# Mutating an antibody Fv against a bacterial DUF4242 domain-containing protein

The target, a bacterial DUF4242 domain-containing protein: MPRYLIERDLPGAANLTTEDLAKIARTSNDAVASLGVPYTWVTSYVAGDKIYCVHEAQDAETIREHARRGGFPCTLVAEVTNEFGPQTADLMPAR

The starting Fv, numbered sequentially along each chain: VH: QITLKESGPTLVKPTQTLTLTCTFSGFDFSALGVTISWIRQPPGKALEWLASISFANIKSYNPSLKSRLTVTKDTSKNQVVLTMTNMDPVDTATYYCARTRYYQADYWGQGTLVTVSS VL: DIQMTQSPSSLSTSVGDRVTITCRASQDIYKYLAWYQQKPGKAPKLLIYDASNLQSGVASRFSGSGSGTDFTFTISSLQPEDVATYFCQQSVDNSLTFGQGTKLEIK

Predicted starting complex, target first:
């Protein structure tokens, strides 16, 4: 299933309390359950006035419907086409 | 019985801050897709959305008015409060609070006319 | 910033006539459009949600269609009680933007 990176502009996001985040998470889980199609909320990061989420779904329309049901801002929806990290350097041939 | 009611001053002087309270009942504010939204209508003119807030404290604001608006909630009292700073005569309007589901307003309060005048 | 443009601004027609009002969005709003009826001195009433779905308790002569940027609201046979102003509203990305309204009158 395609993986998506979602950017959410949410003024004041840096000030969300643990209780606020728990309510948001419950809402997200309820929205996922309501969709009736395969959907995975992988993780979310709060950074400044933004939240960045990683979800998996069949298409971007499903990502937007999840956002609509949960009441989440949905500024950017981008399909993740590749992931890499420090170990990716180990794929270089030895010479 | 879903009800929403706006309360607050009906006359405000220019430069003052308007504070309006929406008291609501008859529905579960924590239900999926539910928000409380503030919408105003100048006499004889179009509806203009101001702000929305969810049970999870997710807030959204009309970008053209964002610097003047604050929305907060007290879920123990079933209340949502709108604050709008630096009021001007052009802000004279009927102010509604509404229950929105998926950002579509299916229940509205009766509205309260706020006049901004010297 | 999504802008909603309604046509016409006003309309005068006869009881029993078919009424058509259009709404155009400045960008793709998918199916996320609602239609409201507002009578003088009253709060608006939701008629149509998600472009084409009739709100509970709303008469079947009201309908909506469209997706993307172009939307249509129809009253199949105008009744005297339908004299009102009608608004469209987009609901994309936690926002609400209303059209300027269409005032409907009976000749």
């Amino acid at each position: 299933m395609p993986r998506y990176l979602i950017e959410r502009d949410l003024p004041g996001a840096a000030n969300l309390t643990t209780e606020d985040l728990a309510k948001i998470a419950r809402t997200s889980n309820d929205a996922v359950a309501s969709l009736g199609v395969p959907y995975t909320w992988v993780t979310s990061y709060v950074a400044g006035d933004k939240i960045y989420c990683v979800h998996e779904a069949q298409d971007a329309e499903t990502i937007r419907e999840h956002a609509r049901r949960g009441g989440f801002p949905c500024t950017l929806v981008a399909e993740v086409t590749n992931e890499f990290g420090p170990q990716t350097a180990d794929l270089m041939p030895a010479r | 019985q879903i009800t929403l009611k706006e309360s607050g001053p009906t006359l405000v002087k220019p430069t003052q801050t308007l504070t309006l309270t929406c008291t609501f009942s008859g529905f579960d504010f924590s239900a999926l897709g539910v928000t409380i939204s503030w919408i105003r209508q100048p006499p004889g003119k179009a509806l203009e959305w101001l702000a929305s807030i969810s049970f999870a404290n997710i807030k959204s604001y009309n970008p053209s008015l964002k610097s003047r608006l604050t929305v907060t909630k007290d879920t123990s009292k079933n209340q949502v409060v709108l604050t709008m700073t630096n009021m001007d005569p052009v802000d004279t309007a009927t102010y509604y609070c509404a229950r929105t589901r998926y950002y579509q307003a299916d229940y509205w309060g009766q509205g309260t006319l706020v006049t901004v005048s010297s | 910033d999504i802008q909603m443009t309604q046509s016409p601004s006003s309309l005068s027609t006869s009881v029993g006539d078919r009424v058509t009002i259009t709404c155009r969005a400045s960008q793709d709003i998918y199916k996320y459009l609602a239609w409201y009826q507002q009578k003088p001195g009253k709060a608006p009433k939701l008629l149509i949600y998600d472009a084409s779905n009739l709100q509970s308790g709303v008469a079947s002569r009201f309908s909506g269609s469209g997706s993307g940027t172009d939307f249509t609201f129809t009253i199949s046979s105008l009744q005297p009680e339908d004299v009102a102003t009608y608004f469209c509203q987009q609901s994309v990305d936690n926002s609400l933007t209303f059209g300027q309204g269409t005032k409907l009158e009976i000749k």

All structures and outcomes here are computed predictions, and none has been measured in an experiment.

## 1. Heavy-chain Y102K

Imagine a mutant that differs from the starting design only by heavy-chain Y102K. How does its affinity compare?

Its predicted affinity is far higher. In CDR-H3, Tyr102 rests against target Arg68 and Arg69. Lysine still lies against Arg68, and adds a hydrogen bond to it through the backbone and a salt bridge to target Glu65. These probably outweigh the cost of a positive charge near Arg69. This mutant becomes the working design.

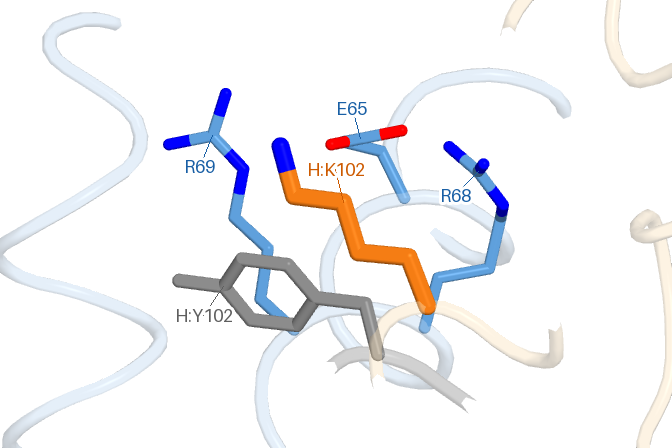
Heavy-chain Y102K, with the old side chain gray, the new one orange, and target Glu65, Arg68 and Arg69 blue. Only one of the repeated predictions is pictured each time, with dashes for its possible hydrogen bonds; the text counts only contacts that most of the models share.

## 2. Light-chain N94M

Would you expect light-chain N94M to destabilise the complex?

No, predicted stability stays about the same. Asn94 in CDR-L3 touches target Pro73 and hydrogen-bonds to the backbone of target Cys74. Methionine trades that bond for wider packing along target Gly71, Phe72 and Pro73, apparently an even exchange. Asn94 stays.

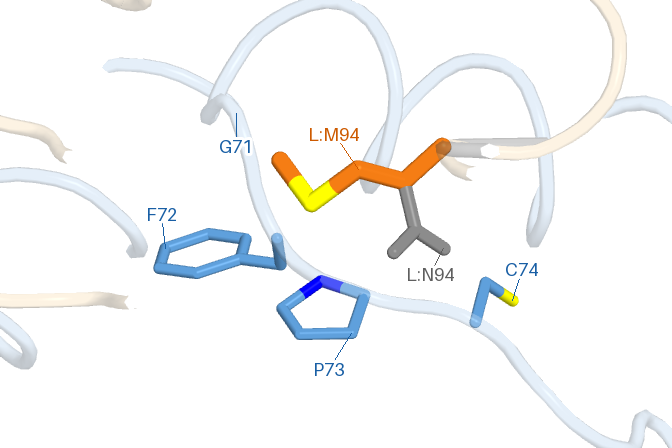
Light-chain N94M beside target Gly71, Phe72, Pro73 and Cys74.

## 3. Light-chain Y32F/S91A

Does light-chain Y32F/S91A bring a gain in affinity?

Yes, predicted affinity improves. Phe32 in CDR-L1 loses tyrosine's hydrogen bond to target Glu65 but keeps its ring against target Glu61 and Arg68. Ala91 in CDR-L3 preserves serine's backbone hydrogen bond to Arg68. Shedding two hydroxyls may make this surface easier to bury, but the contacts show no clear cause, and neither mutation can be credited alone. Both join the working design.

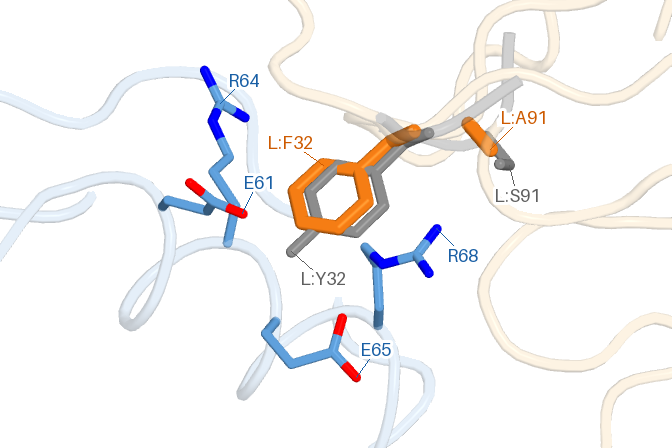
Light-chain Y32F/S91A with target Glu61, Arg64, Glu65 and Arg68.

## 4. Heavy-chain L32T

If we make heavy-chain L32T, do we lose affinity?

No, modelled affinity is roughly kept. Leu32 in CDR-H1 lies against target Asp30 and Ala31. Threonine gives up Ala31 but hydrogen-bonds to Asp30, which may compensate. Elsewhere, light-chain Asn94 loses its bond to target Cys74. The working design keeps leucine.

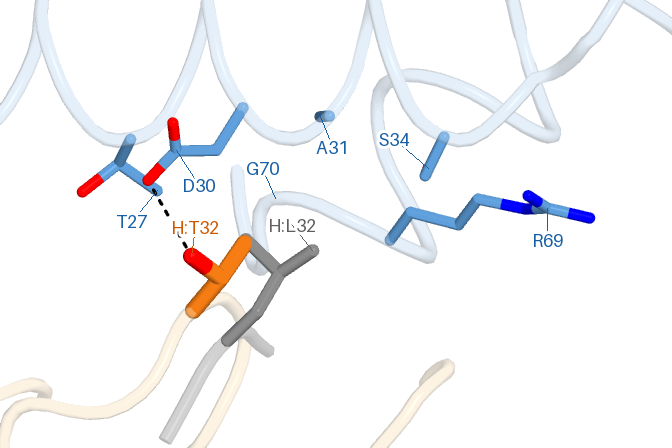
Heavy-chain L32T near target Asp30, Ala31 and Arg69.

## 5. Heavy-chain A56I

If we swap in heavy-chain A56I, does the binder hold the target any differently?

Yes, it is predicted to hold on better. Ala56 in CDR-H2 only grazes target Thr27, whereas isoleucine nestles against the target helix at Lys23, Ile24 and Thr27. The larger nonpolar side chain probably fills unused space, although heavy-chain Ile58 loses contact with Ile24. The mutation is carried forward.

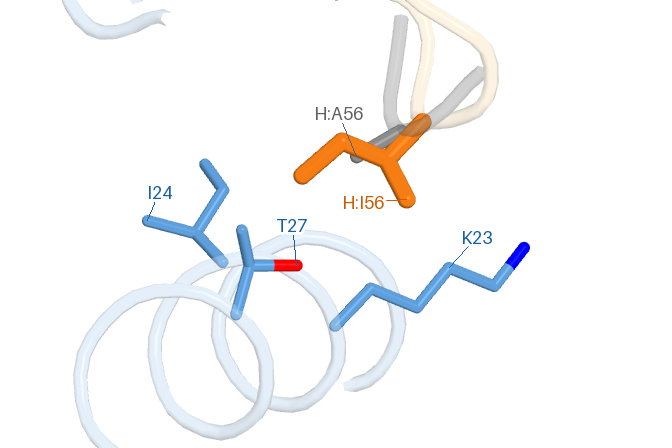
Heavy-chain A56I beside target Lys23, Ile24 and Thr27.

## 6. Heavy-chain V34I/K102Y

What does heavy-chain V34I/K102Y do to the strength of the complex?

It is predicted to weaken it. Position 34 in CDR-H1 makes no lasting target contact with either side chain. Tyr102 sits against target Arg68 and Arg69 and retains the backbone hydrogen bond, but the salt bridge to target Glu65 disappears. That loss is the likelier cause, since K102Y reverses the first mutant, though V34I is not tested alone. Neither mutation is kept.

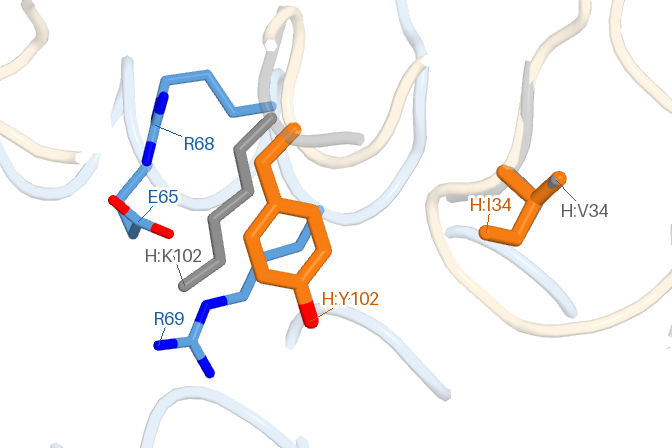
Heavy-chain V34I/K102Y with target Glu65, Arg68 and Arg69.

## 7. Light-chain F32H/D50S

Picture the working design changed only by light-chain F32H/D50S. How does its affinity compare?

Its computed affinity is far lower. Asp50 in CDR-L2 forms a salt bridge with target Arg68, while serine finds no steady partner. His32 hydrogen-bonds to target Glu61 and Arg68 but lacks phenylalanine's contact with Glu65. Light-chain Tyr30 and Val92 also lose their packing on this helix. The missing charge pair is a plausible cause, but the two mutations cannot be separated here. Both are dropped.

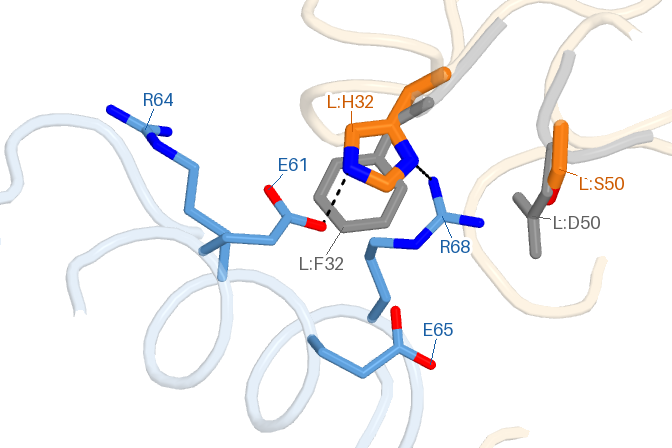
Light-chain F32H/D50S with target Glu61, Arg64, Glu65 and Arg68.

## 8. Heavy-chain L32A/light-chain A91Q

Would you expect heavy-chain L32A/light-chain A91Q to destabilise the complex?

Yes, the modelled complex is less stable. Heavy-chain Ala32 loses leucine's packing against target Asp30 and Ala31 and merely brushes target Arg69. Light-chain Gln91 keeps the backbone bond to target Arg68. Either the lost packing or glutamine's polar bulk could be responsible. The working design is unchanged.

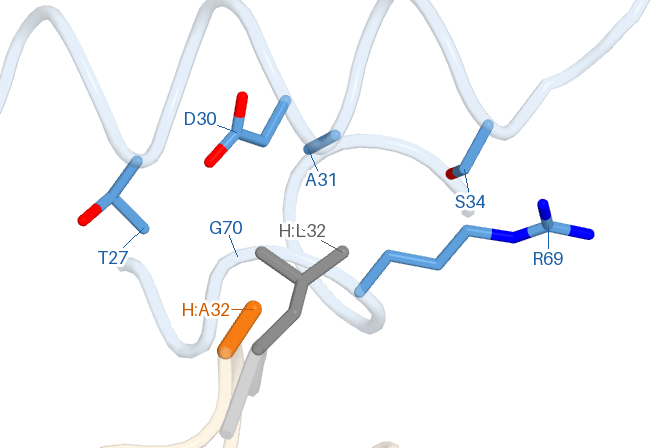
Heavy-chain L32A near target Asp30, Ala31 and Arg69.

## 9. Heavy-chain Y103W

Is heavy-chain Y103W a gain-of-affinity mutation?

No, predicted affinity is essentially unchanged. Tyr103 in CDR-H3 leans on target Arg68 and hydrogen-bonds to the backbone of target Phe72. Tryptophan loses the bond but covers target Gly71 as well as Arg68, so extra ring contact may make up the difference. Tyrosine stays.

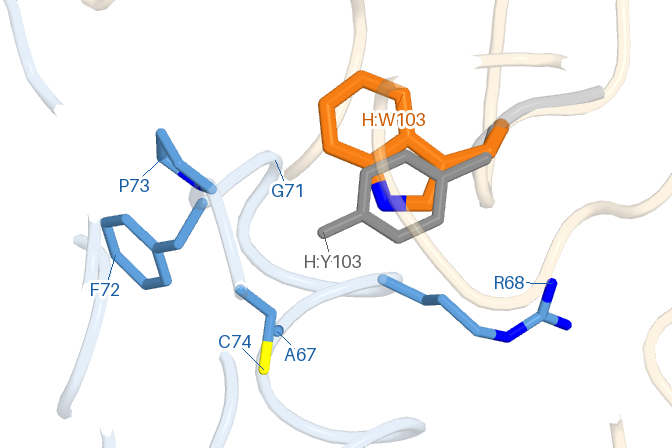
Heavy-chain Y103W beside target Arg68, Gly71 and Phe72.

## 10. Light-chain V92I

If we make light-chain V92I, does affinity fall?

No, it is expected to hold about level. Valine and isoleucine at this CDR-L3 position both rest on target Arg64, and the added carbon reaches no new partner. The mutation is not adopted.

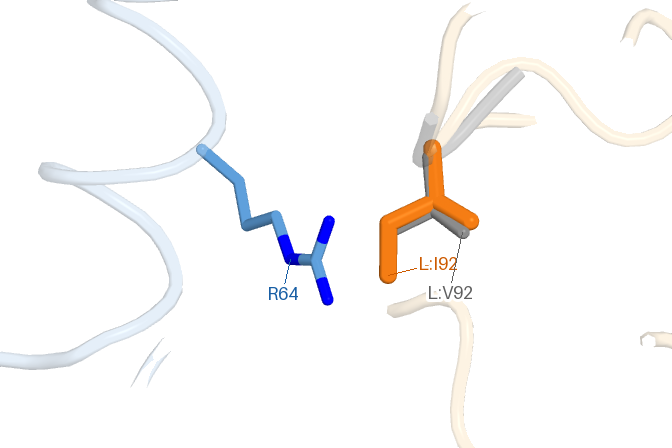
Light-chain V92I beside target Arg64.

## 11. Heavy-chain K102W

With heavy-chain K102W swapped in, does the binder's hold change?

Yes, its predicted hold weakens. Tryptophan spreads over target Arg68 and Arg69 and keeps the backbone hydrogen bond, but forfeits lysine's salt bridge to target Glu65. As with tyrosine, aromatic packing seems a poor replacement for that charge pair, even with new contacts from heavy-chain Leu32 and Tyr103. Lys102 remains.

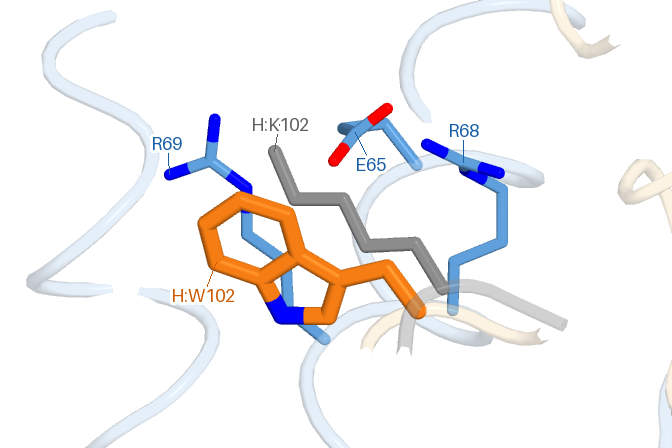
Heavy-chain K102W with target Glu65, Arg68 and Arg69.

## 12. Heavy-chain K59I

What does heavy-chain K59I do to the strength of the complex?

Nothing notable is predicted. Lys59 in CDR-H2 just skims target Pro11, and isoleucine makes only glancing contact with target Leu10 and Pro11. The position seems too peripheral for this change to matter, and lysine stays.

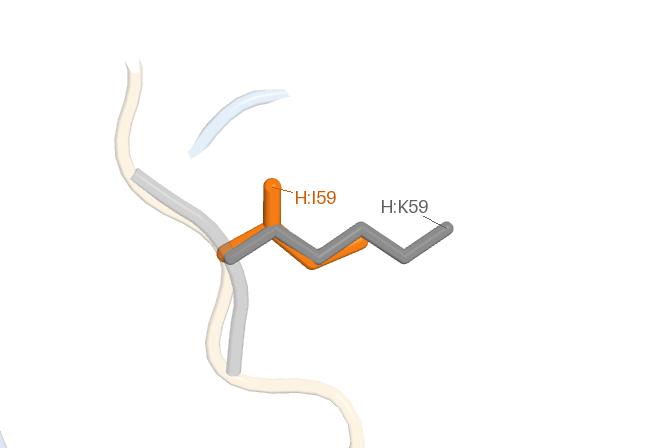
Heavy-chain K59I, with no target residue close enough to be drawn.

## 13. Light-chain K31R

Suppose a mutant differs from the working design only by light-chain K31R. How do their affinities compare?

Their predicted affinities are comparable. Lys31 in CDR-L1 hardly reaches target Glu61, while arginine forms a salt bridge with it. A charge pair at the edge of an interface may add little because water competes for both partners. The mutation is left out.

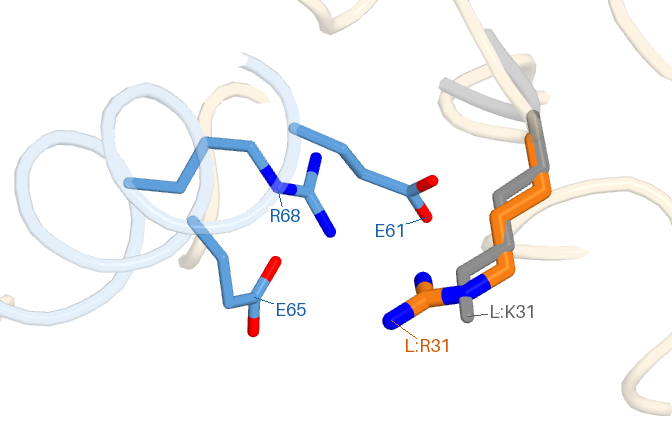
Light-chain K31R with target Glu61, Glu65 and Arg68.

## 14. Heavy-chain I56S

Would you expect heavy-chain I56S to destabilise the complex?

Yes, computed stability falls. Isoleucine's contacts with target Lys23, Ile24 and Thr27 vanish, and the small, polar serine makes no lasting ones of its own. Together with A56I, this suggests that the helix rewards nonpolar bulk here. Ile56 is retained.

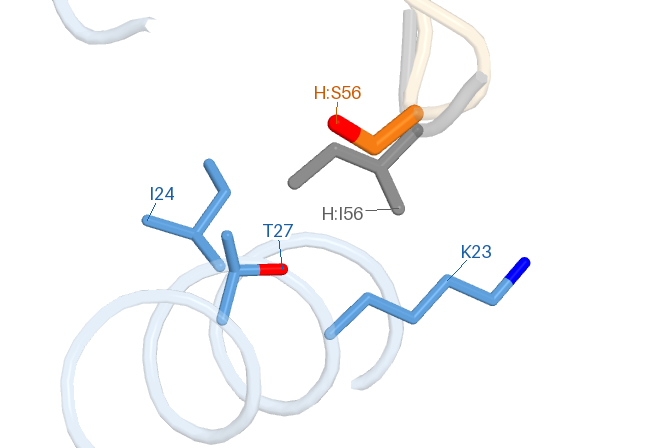
Heavy-chain I56S beside target Lys23, Ile24 and Thr27.

## 15. Heavy-chain G33A/Y103R

Does heavy-chain G33A/Y103R bring a gain in affinity?

No, predicted affinity drops sharply. In the working design, Gly33 in CDR-H1 lightly touches target Arg69, Gly70 and Gly71, while Tyr103 engages target Arg68 and Phe72. The mutant cannot be placed reliably on the target, so its contacts offer no explanation. Arg103 might repel the target's arginines, or Ala33 might crowd its loop, but neither is tested alone. Both are discarded.

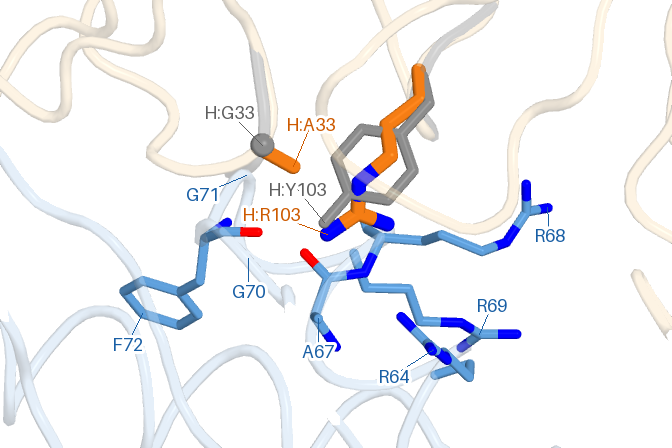
Heavy-chain G33A/Y103R laid onto the working design's pose, near target Arg68, Arg69, Gly70, Gly71 and Phe72.

## What the predictions favor

The best design overall carries heavy-chain A56I/Y102K and light-chain Y32F/S91A. It is predicted to bind far better than the starting Fv, and its interface is modelled with confidence.

Its sequence: VH: QITLKESGPTLVKPTQTLTLTCTFSGFDFSALGVTISWIRQPPGKALEWLASISFINIKSYNPSLKSRLTVTKDTSKNQVVLTMTNMDPVDTATYYCARTRKYQADYWGQGTLVTVSS VL: DIQMTQSPSSLSTSVGDRVTITCRASQDIYKFLAWYQQKPGKAPKLLIYDASNLQSGVASRFSGSGSGTDFTFTISSLQPEDVATYFCQQAVDNSLTFGQGTKLEIK

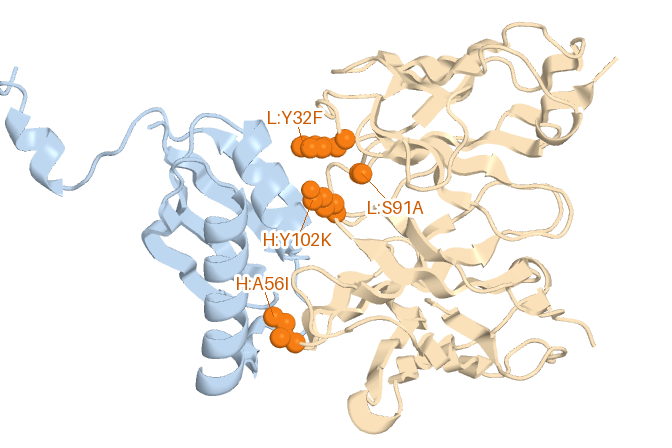
The whole final complex, with the target pale blue, the binder pale orange and the side chains that differ from the start as orange spheres.

The predictions favor matching the charges on the target helix that bears Glu65 and Arg68, with heavy-chain Lys102 facing the former and light-chain Asp50 the latter. Rings flank Arg68: phenylalanine at light-chain 32, and tyrosine or tryptophan at heavy-chain 103. The small light-chain Ala91 adds a backbone hydrogen bond.

Against target Lys23, Ile24 and Thr27, they favor a sizeable nonpolar side chain such as isoleucine at heavy-chain 56, while leucine or threonine at heavy-chain 32 suits target Asp30. The changes tried at heavy-chain 59 and light-chain 31, 92 and 94 make little predicted difference.

The predictions argue against aromatic residues at heavy-chain 102 and small ones at heavy-chain 56. They also disfavor light-chain F32H/D50S, heavy-chain G33A/Y103R and heavy-chain L32A/light-chain A91Q, although that evidence applies only to each pair as a whole.